# Redesigning a nanobody against anti-sigma F factor

The target is anti-sigma F factor from Bacillota, possibly a single domain of it: MDYTYQGSICSDLGLVKNFVENILERLDKVIDDKDAIFEIKLIINELIINSIFHGNKYIESKKVQLGIELKNNKLVIYVKDEGTGIHYDFESYNPMELKCRGRGLVLVEGLSDELILDRNTVTAVKYLS

The starting nanobody, numbered sequentially along its chain: QVQLQESGGGLVQAGGSLRLSCTASGRTVDKYRMGWFRQAPGKDREFVAAITASGVFTDNAGSVKGRFTISRDNAKNTVYLQMNSLKPEDTAVYYCAATRSKVTLPGGNFDYWGQGTQVTVSS

In silico complex, binder last:
């Protein structure tokens, strides 16, 4: 049960619904758990919206890149924007950074098993049963 | 509490290889971010490599990039550091570190530390 997707979308909120629905139609063919599909939908939506709003600042010419990989029941979803990103050195980490990116990333953190913040890329990892 | 035990250190000639192991006890570390640090005499402890709980992301210090590879085997509760193309400046005590975190940032502090294993690279 393997799946890979890579695509992009302009920073236009009006395009997000159809973009995500098309991706979920493909995922629904490889994932039988409807609760998992709903949670994945929420994760993808919040990651894309976070990148459009906080990363790209609604600049429509800036793109959000979406990657999805499912292998051995490990789902990896990442989004990459064209913003300046989050840059941490080892000694200056600020644990409040997740809260500063708004409620959407808190929801993603709650629905996923691991959340990785690396510059202008946010990655969610979710283990499927 | 997590207890960490390093092994695999020793004396090796420049250009050689070593594989360090760090076995955890007390808890399974499948939800722990793991890392390797090193400290040469008279120097501050420095970051070497880290791996996320899921293994999806790894990070290496620039000085070891392309030469050292961090990996993990959660079934054995163990993290590894494969060290290739060793140089005399890699001589140090190597420490395993762990912290439980669901949200991973590339930097960050570690809560648990091993006792260290000596690696000596001769010319």
């Amino acid at each position: 049960m393997d799946y890979t997707y890579q695509g992009s979308i302009c920073s236009d909120l009006g395009l997000v619904k159809n973009f995500v629905e098309n991706i979920l139609e493909r995922l629904d063919k490889v994932i039988d758990d409807k609760d998992a599909i709903f949670e994945i939908k929420l994760i993808i939506n919040e990651l894309i919206i976070n990148s459009i709003f906080h990363g790209n600042k609604y600049i429509e010419s800036k793109k959000v890149q979406l990657g999805i990989e499912l292998k051995n029941n490990k789902l990896v979803i990442y989004v990459k924007d064209e913003g300046t990103g989050i840059h941490y050195d080892f000694e200056s980490y600020n644990p409040m950074e997740l809260k500063c990116r708004g409620r959407g990333l808190v929801l993603v953190e709650g629905l996923s098993d691991e959340l990785i913040l690396d510059r202008n890329t946010v990655t969610a990892v979710k283990y499927l049963s | 509490q997590v207890q960490l035990q390093e092994s695999g250190g020793g004396l090796v000639q420049a250009g050689g290889s070593l594989r360090l192991s760090c076995t955890a006890s007390g808890r399974t570390v499948d939800k722990y971010r793991m890392g390797w640090f090193r400290q040469a005499p008279g120097k501050d402890r420095e970051f070497v490599a880290a791996i996320t709980a899921s293994g999806v992301f790894t990070d290496n210090a620039g000085s070891v990039k392309g030469r050292f590879t961090i990996s993990r085997d959660n079934a054995k509760n163990t993290v590894y550091l494969q060290m290739n193309s060793l140089k005399p400046e890699d001589t140090a005590v190597y420490y395993c570190a762990a912290t439980r975190s669901k949200v991973t940032l590339p930097g960050g502090n570690f809560d648990y530390w091993g006792q260290g294993t000596q690696v000596t690279v001769s010319s």

All structures and binding effects here are computed, and only experiments could confirm them.

## Round 1: G108W and F110I

Q: Could G108W and F110I give the binder a tighter hold on the target?

A: No, the predicted hold is looser. In the binder's CDR3 loop, a flexible glycine becomes bulky and an aromatic ring is lost. Neither this variant nor the starting design can be placed reliably on the target, so contacts offer no explanation.

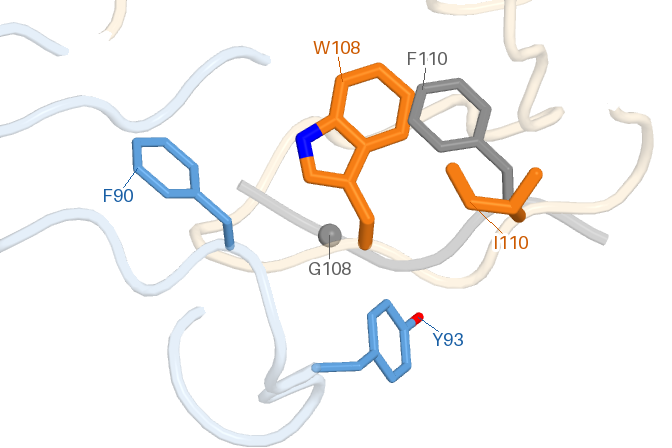
G108W and F110I with target Phe90 and Tyr93; close-ups show old side chains in gray, new ones in orange and target residues in blue. Only one of the repeated predictions is pictured each time, with dashes for its possible hydrogen bonds; the text counts only contacts that most of the models share.

## Round 2: V103Q and L105Y

Q: True or false: V103Q with L105Y strengthens binding.

A: False; predicted binding gets weaker. Two aliphatic CDR3 side chains become larger and more polar, but there is still no dependable complex to interpret.

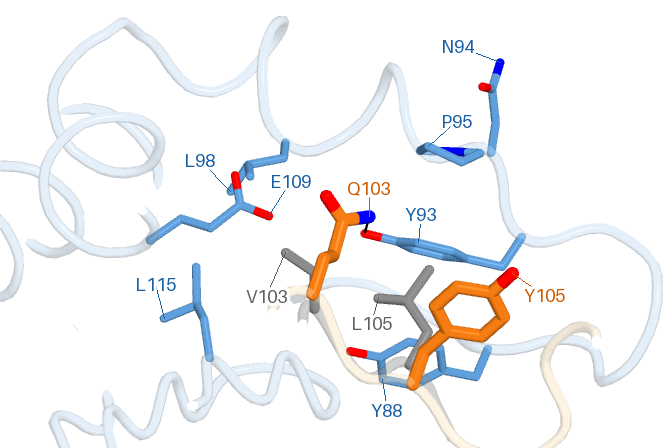
V103Q and L105Y with target residues including Tyr88, Tyr93 and Glu109.

## Round 3: G107D

Q: Does G107D improve complementarity at the interface?

A: No, modelled binding worsens. Aspartate adds charge to CDR3 and restricts its backbone, though whether either matters is unclear while the binder's placement remains uncertain.

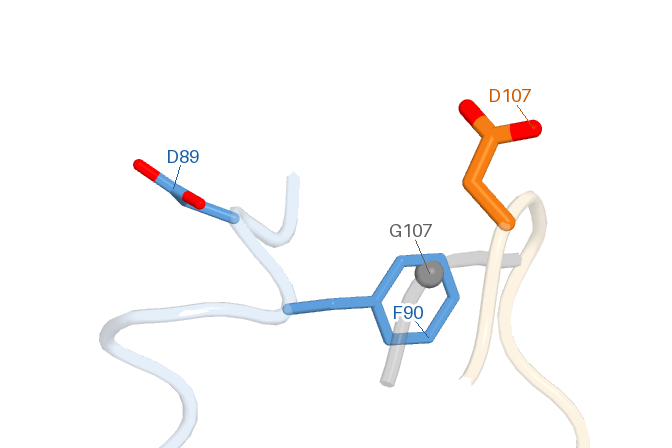
G107D with target Asp89 and Phe90.

## Round 4: G55E and F57Y

Q: Could G55E and F57Y tighten the binder's grip?

A: Yes, a tighter grip is predicted, and both CDR2 changes carry forward. A credible complex now emerges. Binder Tyr57 rests against target Ile116 and Asp118 and hydrogen-bonds to the latter, while binder Glu55 makes no consistent contact. Tyrosine's added hydroxyl suits a carboxylate partner and may explain the gain, but neither change is tested alone.

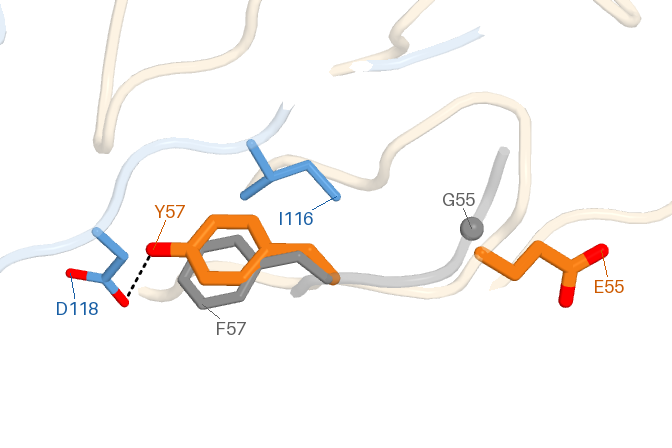
F57Y and G55E with target Ile116 and Asp118.

## Round 5: Y57N and V103I

Q: True or false: Y57N with V103I binds more strongly than the best design so far.

A: False; binding is expected to weaken. Asparagine removes the ring that meets target Ile116 and Asp118. Isoleucine enlarges binder Val103, which already touches target Tyr93, Glu109 and Leu117. Lost packing or crowding could be responsible, but the new contacts are uncertain.

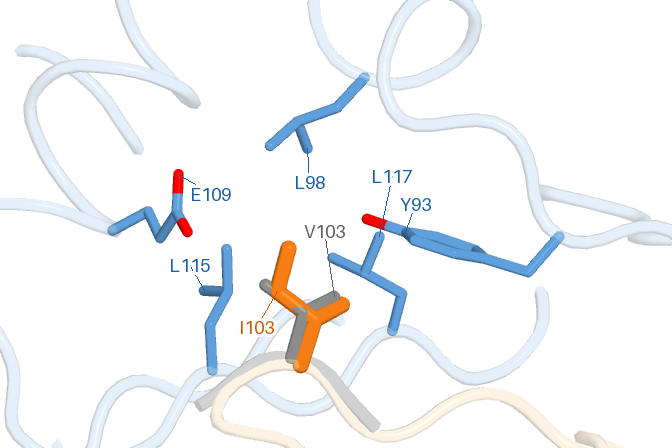
V103I with target residues including Tyr93, Glu109 and Leu117.

## Round 6: K102N and P106M

Q: Do K102N and P106M improve the fit to the target?

A: No, computed binding worsens. In CDR3, Lys102 hydrogen-bonds to the backbone of target Glu109 and Ser112, and Pro106 lies against target Phe90 and Asp118. Asparagine may be too short to replace lysine, and methionine may loosen the loop. The variant has no clear docking position to confirm either idea.

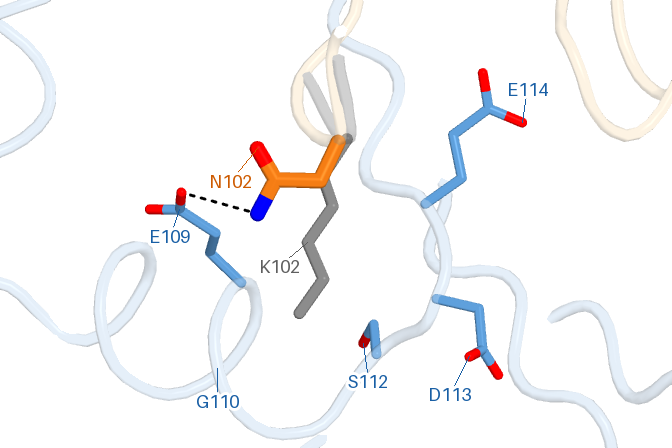
K102N with target residues including Glu109, Ser112 and Asp113.

## Round 7: T52R and Y57I

Q: Could T52R and Y57I give a firmer hold?

A: No, the predicted hold is far looser. In CDR2, Thr52 only grazes target Glu114 and Ile116, and arginine needs much more room. Isoleucine cannot reproduce tyrosine's hydrogen bond to target Asp118. Either could contribute, and the resulting complex is poorly defined.

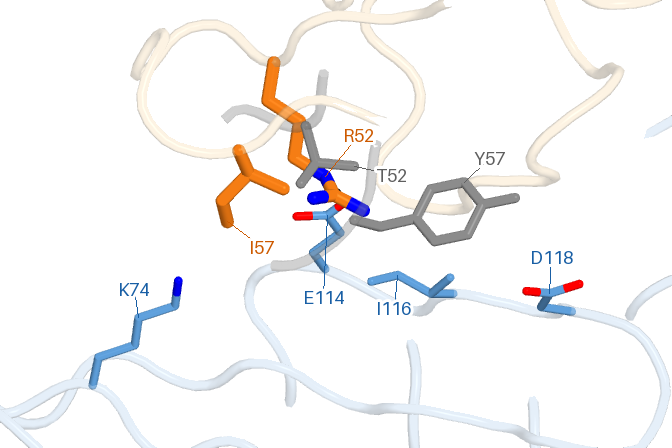
T52R and Y57I with target Lys74, Glu114, Ile116 and Asp118.

## Round 8: T104I

Q: True or false: T104I strengthens binding to the target.

A: True, predicted binding improves greatly, and the change is kept. This CDR3 position forms backbone-to-backbone hydrogen bonds with target Leu115 and Leu117, as neighbouring strands do in a sheet. Isoleucine preserves them and extends the packing from target Ile116 to Glu114 as well. Binder Val56 also gains contact with target Lys74. A larger, nonpolar side chain that remains beta-branched probably covers the target strand better while favoring the same extended backbone.

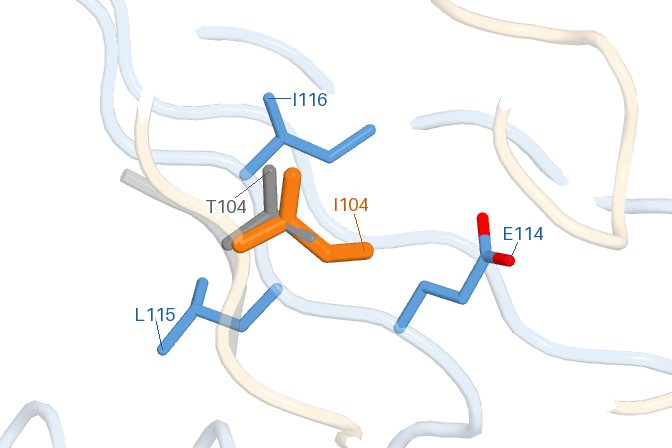
T104I with target Glu114, Leu115 and Ile116.

## Round 9: S54T and V103Y

Q: Do S54T and V103Y make the surfaces more complementary?

A: No, modelled binding is much worse. Ser54 in CDR2 hydrogen-bonds to target Lys74 and Glu114 through its backbone, and to Glu114 through its hydroxyl. Binder Val103 sits against target Glu109 and Leu117. Both replacements add bulk and may crowd these sites, although no reliable arrangement emerges.

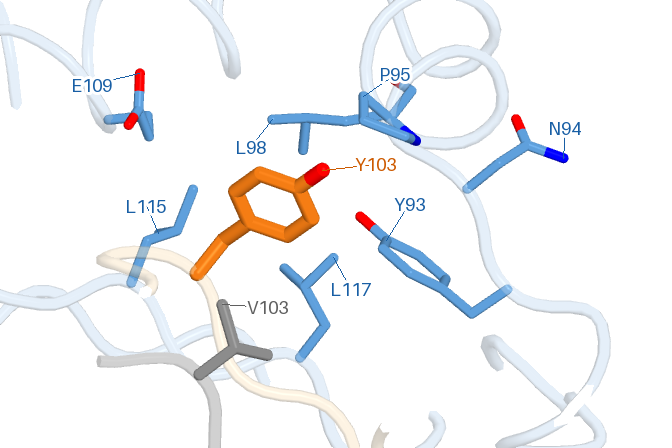
V103Y with target residues including Tyr93, Glu109 and Leu117.

## Round 10: S54N

Q: Could S54N alone tighten the hold?

A: No, a much looser hold is predicted. With binder Ser54 and its bonds to target Lys74 and Glu114 disturbed, the nanobody no longer docks convincingly. Asparagine can also hydrogen-bond, so serine's small size and geometry seem to matter beyond polarity.

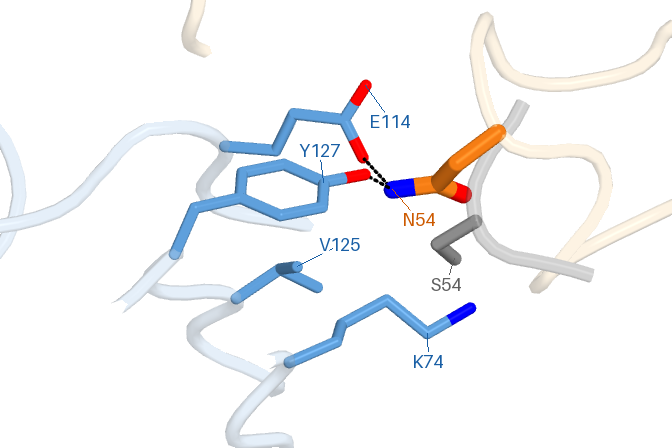
S54N with target Lys74, Glu114, Val125 and Tyr127.

## Round 11: T52H and L105I

Q: True or false: T52H with L105I strengthens binding.

A: False; computed binding gets far weaker. Binder His52 only brushes the target, as threonine does. Binder position 105 trades target Phe90 and Leu117 for Tyr88 and Tyr93. CDR2 also loses the backbone hydrogen bonds from Ala53 to target Glu114 and from Ser54 to target Lys74, plus Val56's contact with target Val76. Histidine may displace its loop, but its effect is not isolated.

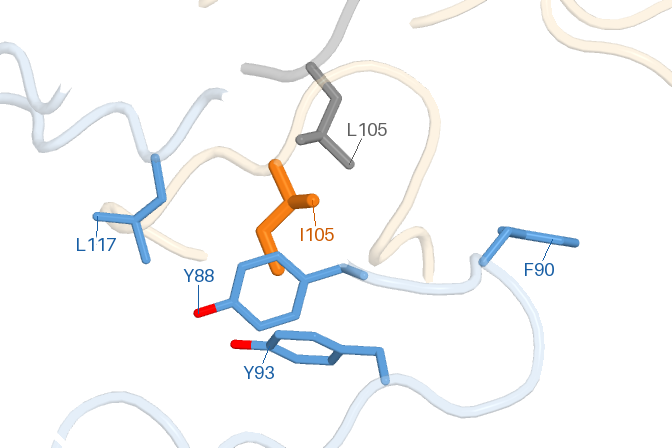
L105I with target Tyr88, Phe90, Tyr93 and Leu117.

## Round 12: Y57P

Q: Does Y57P improve the match with the target?

A: No, predicted binding worsens sharply. Proline offers neither an aromatic ring for target Ile116 nor a hydroxyl for target Asp118, and it may distort CDR2. Its own contacts cannot be assigned with confidence.

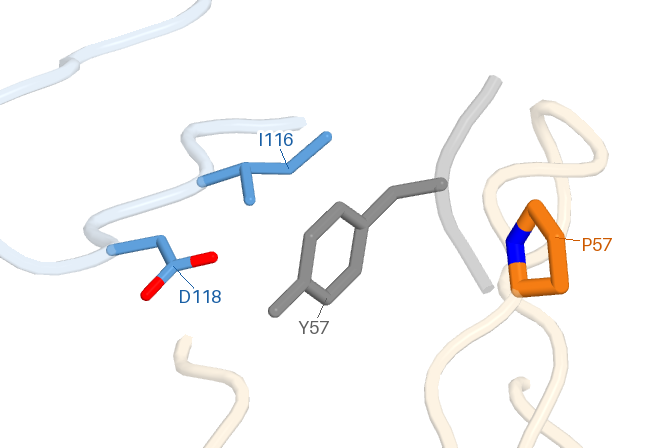
Y57P, laid onto the earlier design's pose, with target Ile116 and Asp118.

## Round 13: S54V and I104V

Q: Could S54V and I104V give the binder a tighter grip?

A: No, the expected grip is far looser. Binder Val54 lacks the hydroxyl that bonds to target Glu114, and binder Val104 has less surface to lay over target Glu114 and Ile116. Both losses are plausible causes, but the complex is too uncertain to tell.

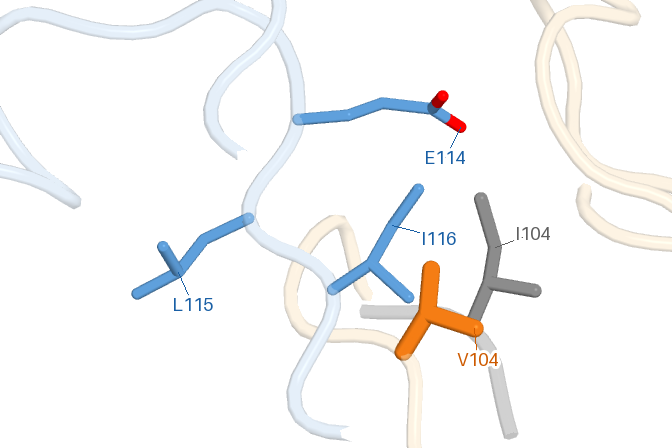
I104V with target Glu114, Leu115 and Ile116.

## Round 14: S54N and P106L

Q: True or false: S54N with P106L strengthens binding.

A: False; predicted binding gets much weaker. Binder Asn54 touches target Tyr127 in place of serine's hydrogen bonds. Binder Leu106 keeps proline's contact with target Asp118, adding packing against Ile116 and a backbone bond to Leu117.

Among other shifts, binder Arg33 gains a salt bridge to target Glu114, binder Ala53 loses its bond to that residue, and binder Val56 leaves target Lys74 and Val76. The new contacts apparently cannot make up for the disrupted CDR2 network.

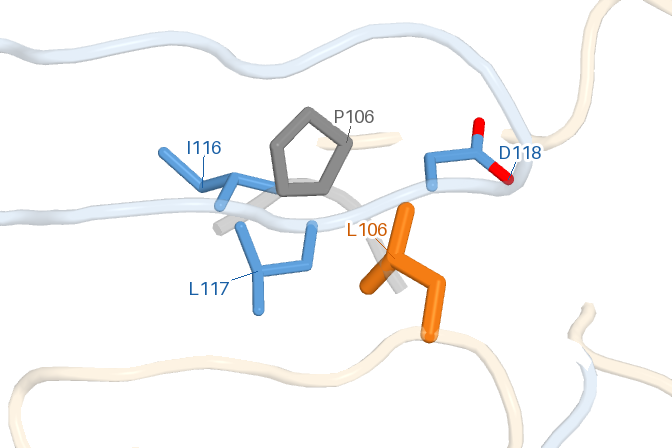
P106L, with the old binder laid onto the new pose, beside target Ile116, Leu117 and Asp118.

## Round 15: S54I and Y57W

Q: Do S54I and Y57W improve complementarity?

A: No, modelled binding is far worse. Both changes enlarge CDR2 side chains and remove hydroxyls that bond to target Glu114 and Asp118. That probably suits this acidic strand poorly, though the variant's placement is unresolved.

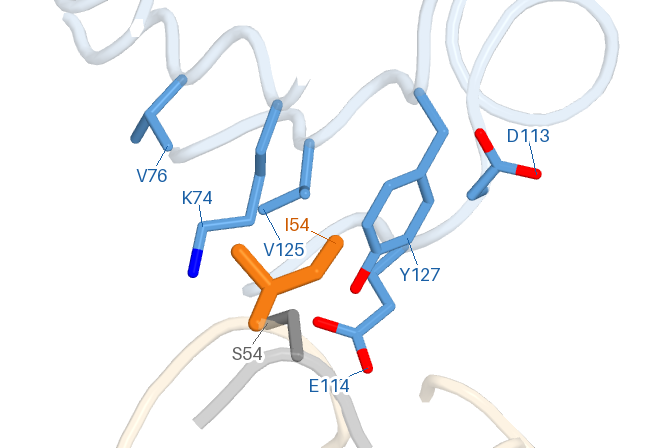
S54I, laid onto the earlier design's pose, with target residues including Lys74, Glu114 and Tyr127.

## Round 16: A53G and L105T

Q: Could A53G and L105T give a tighter hold on the target?

A: Yes, the predicted hold is tighter, and both changes are kept. Binder Gly53 retains alanine's backbone hydrogen bond to target Glu114. Binder Thr105 meets target Tyr88, whereas leucine touches Phe90 and Leu117. Glycine may ease the CDR2 turn and threonine may favor an extended CDR3, but the contacts do not clearly explain the gain, and neither change can take sole credit.

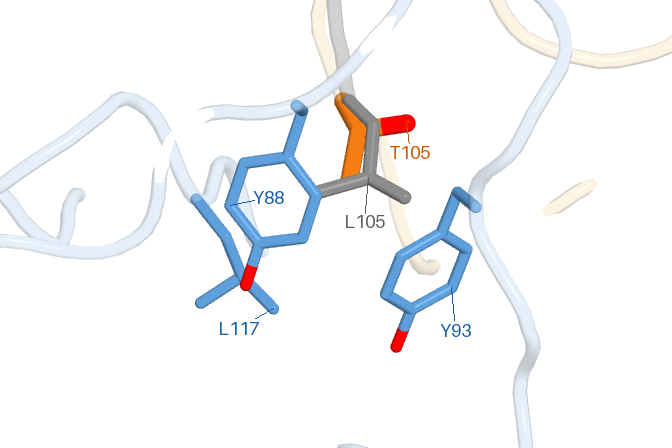
L105T, with the old binder laid onto the new pose, beside target Tyr88, Tyr93 and Leu117.

## The resulting design

The best design overall carries A53G, G55E, F57Y, T104I and L105T. It is predicted to bind far better than the start, with moderate confidence in its interface.

Its sequence: QVQLQESGGGLVQAGGSLRLSCTASGRTVDKYRMGWFRQAPGKDREFVAAITGSEVYTDNAGSVKGRFTISRDNAKNTVYLQMNSLKPEDTAVYYCAATRSKVITPGGNFDYWGQGTQVTVSS

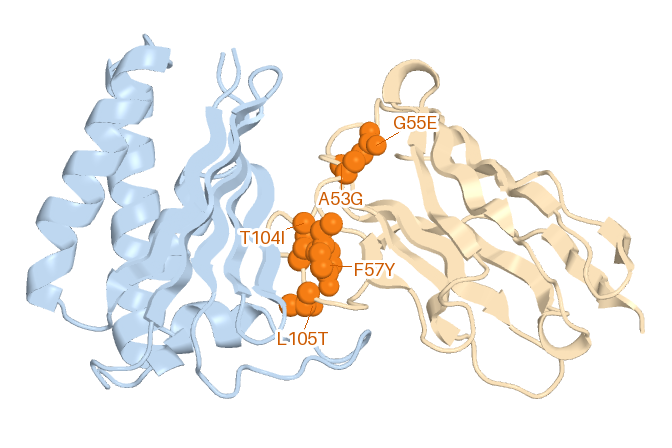
The whole final complex, with the target pale blue, the binder pale orange and side chains that differ from the start as orange spheres.

## What this target wants from a binder

The predictions favor gripping the target strand from Glu114 to Asp118 with both CDR2 and CDR3. In CDR3, position 104 pairs with that strand's backbone and does best with hydrophobic, beta-branched isoleucine, the only gain traced to a single change. Around it sit a long Lys102 reaching the target backbone and compact Val103, Thr105 and Pro106, although these preferences rest on paired changes.

In CDR2, the predictions favor hydroxyls facing the target's acids: small Ser54 for target Glu114, and aromatic Tyr57 for target Asp118 and the nonpolar Ile116. Binder Gly53 supplies another backbone bond, and binder Val56 covers target Val76 and Val125.

They disfavor enlarging binder Ser54 or replacing Tyr57 and, less certainly, adding bulk at binder positions 52 and 103 or gaining contacts at the expense of CDR2's hydrogen bonds to target Lys74 and Glu114.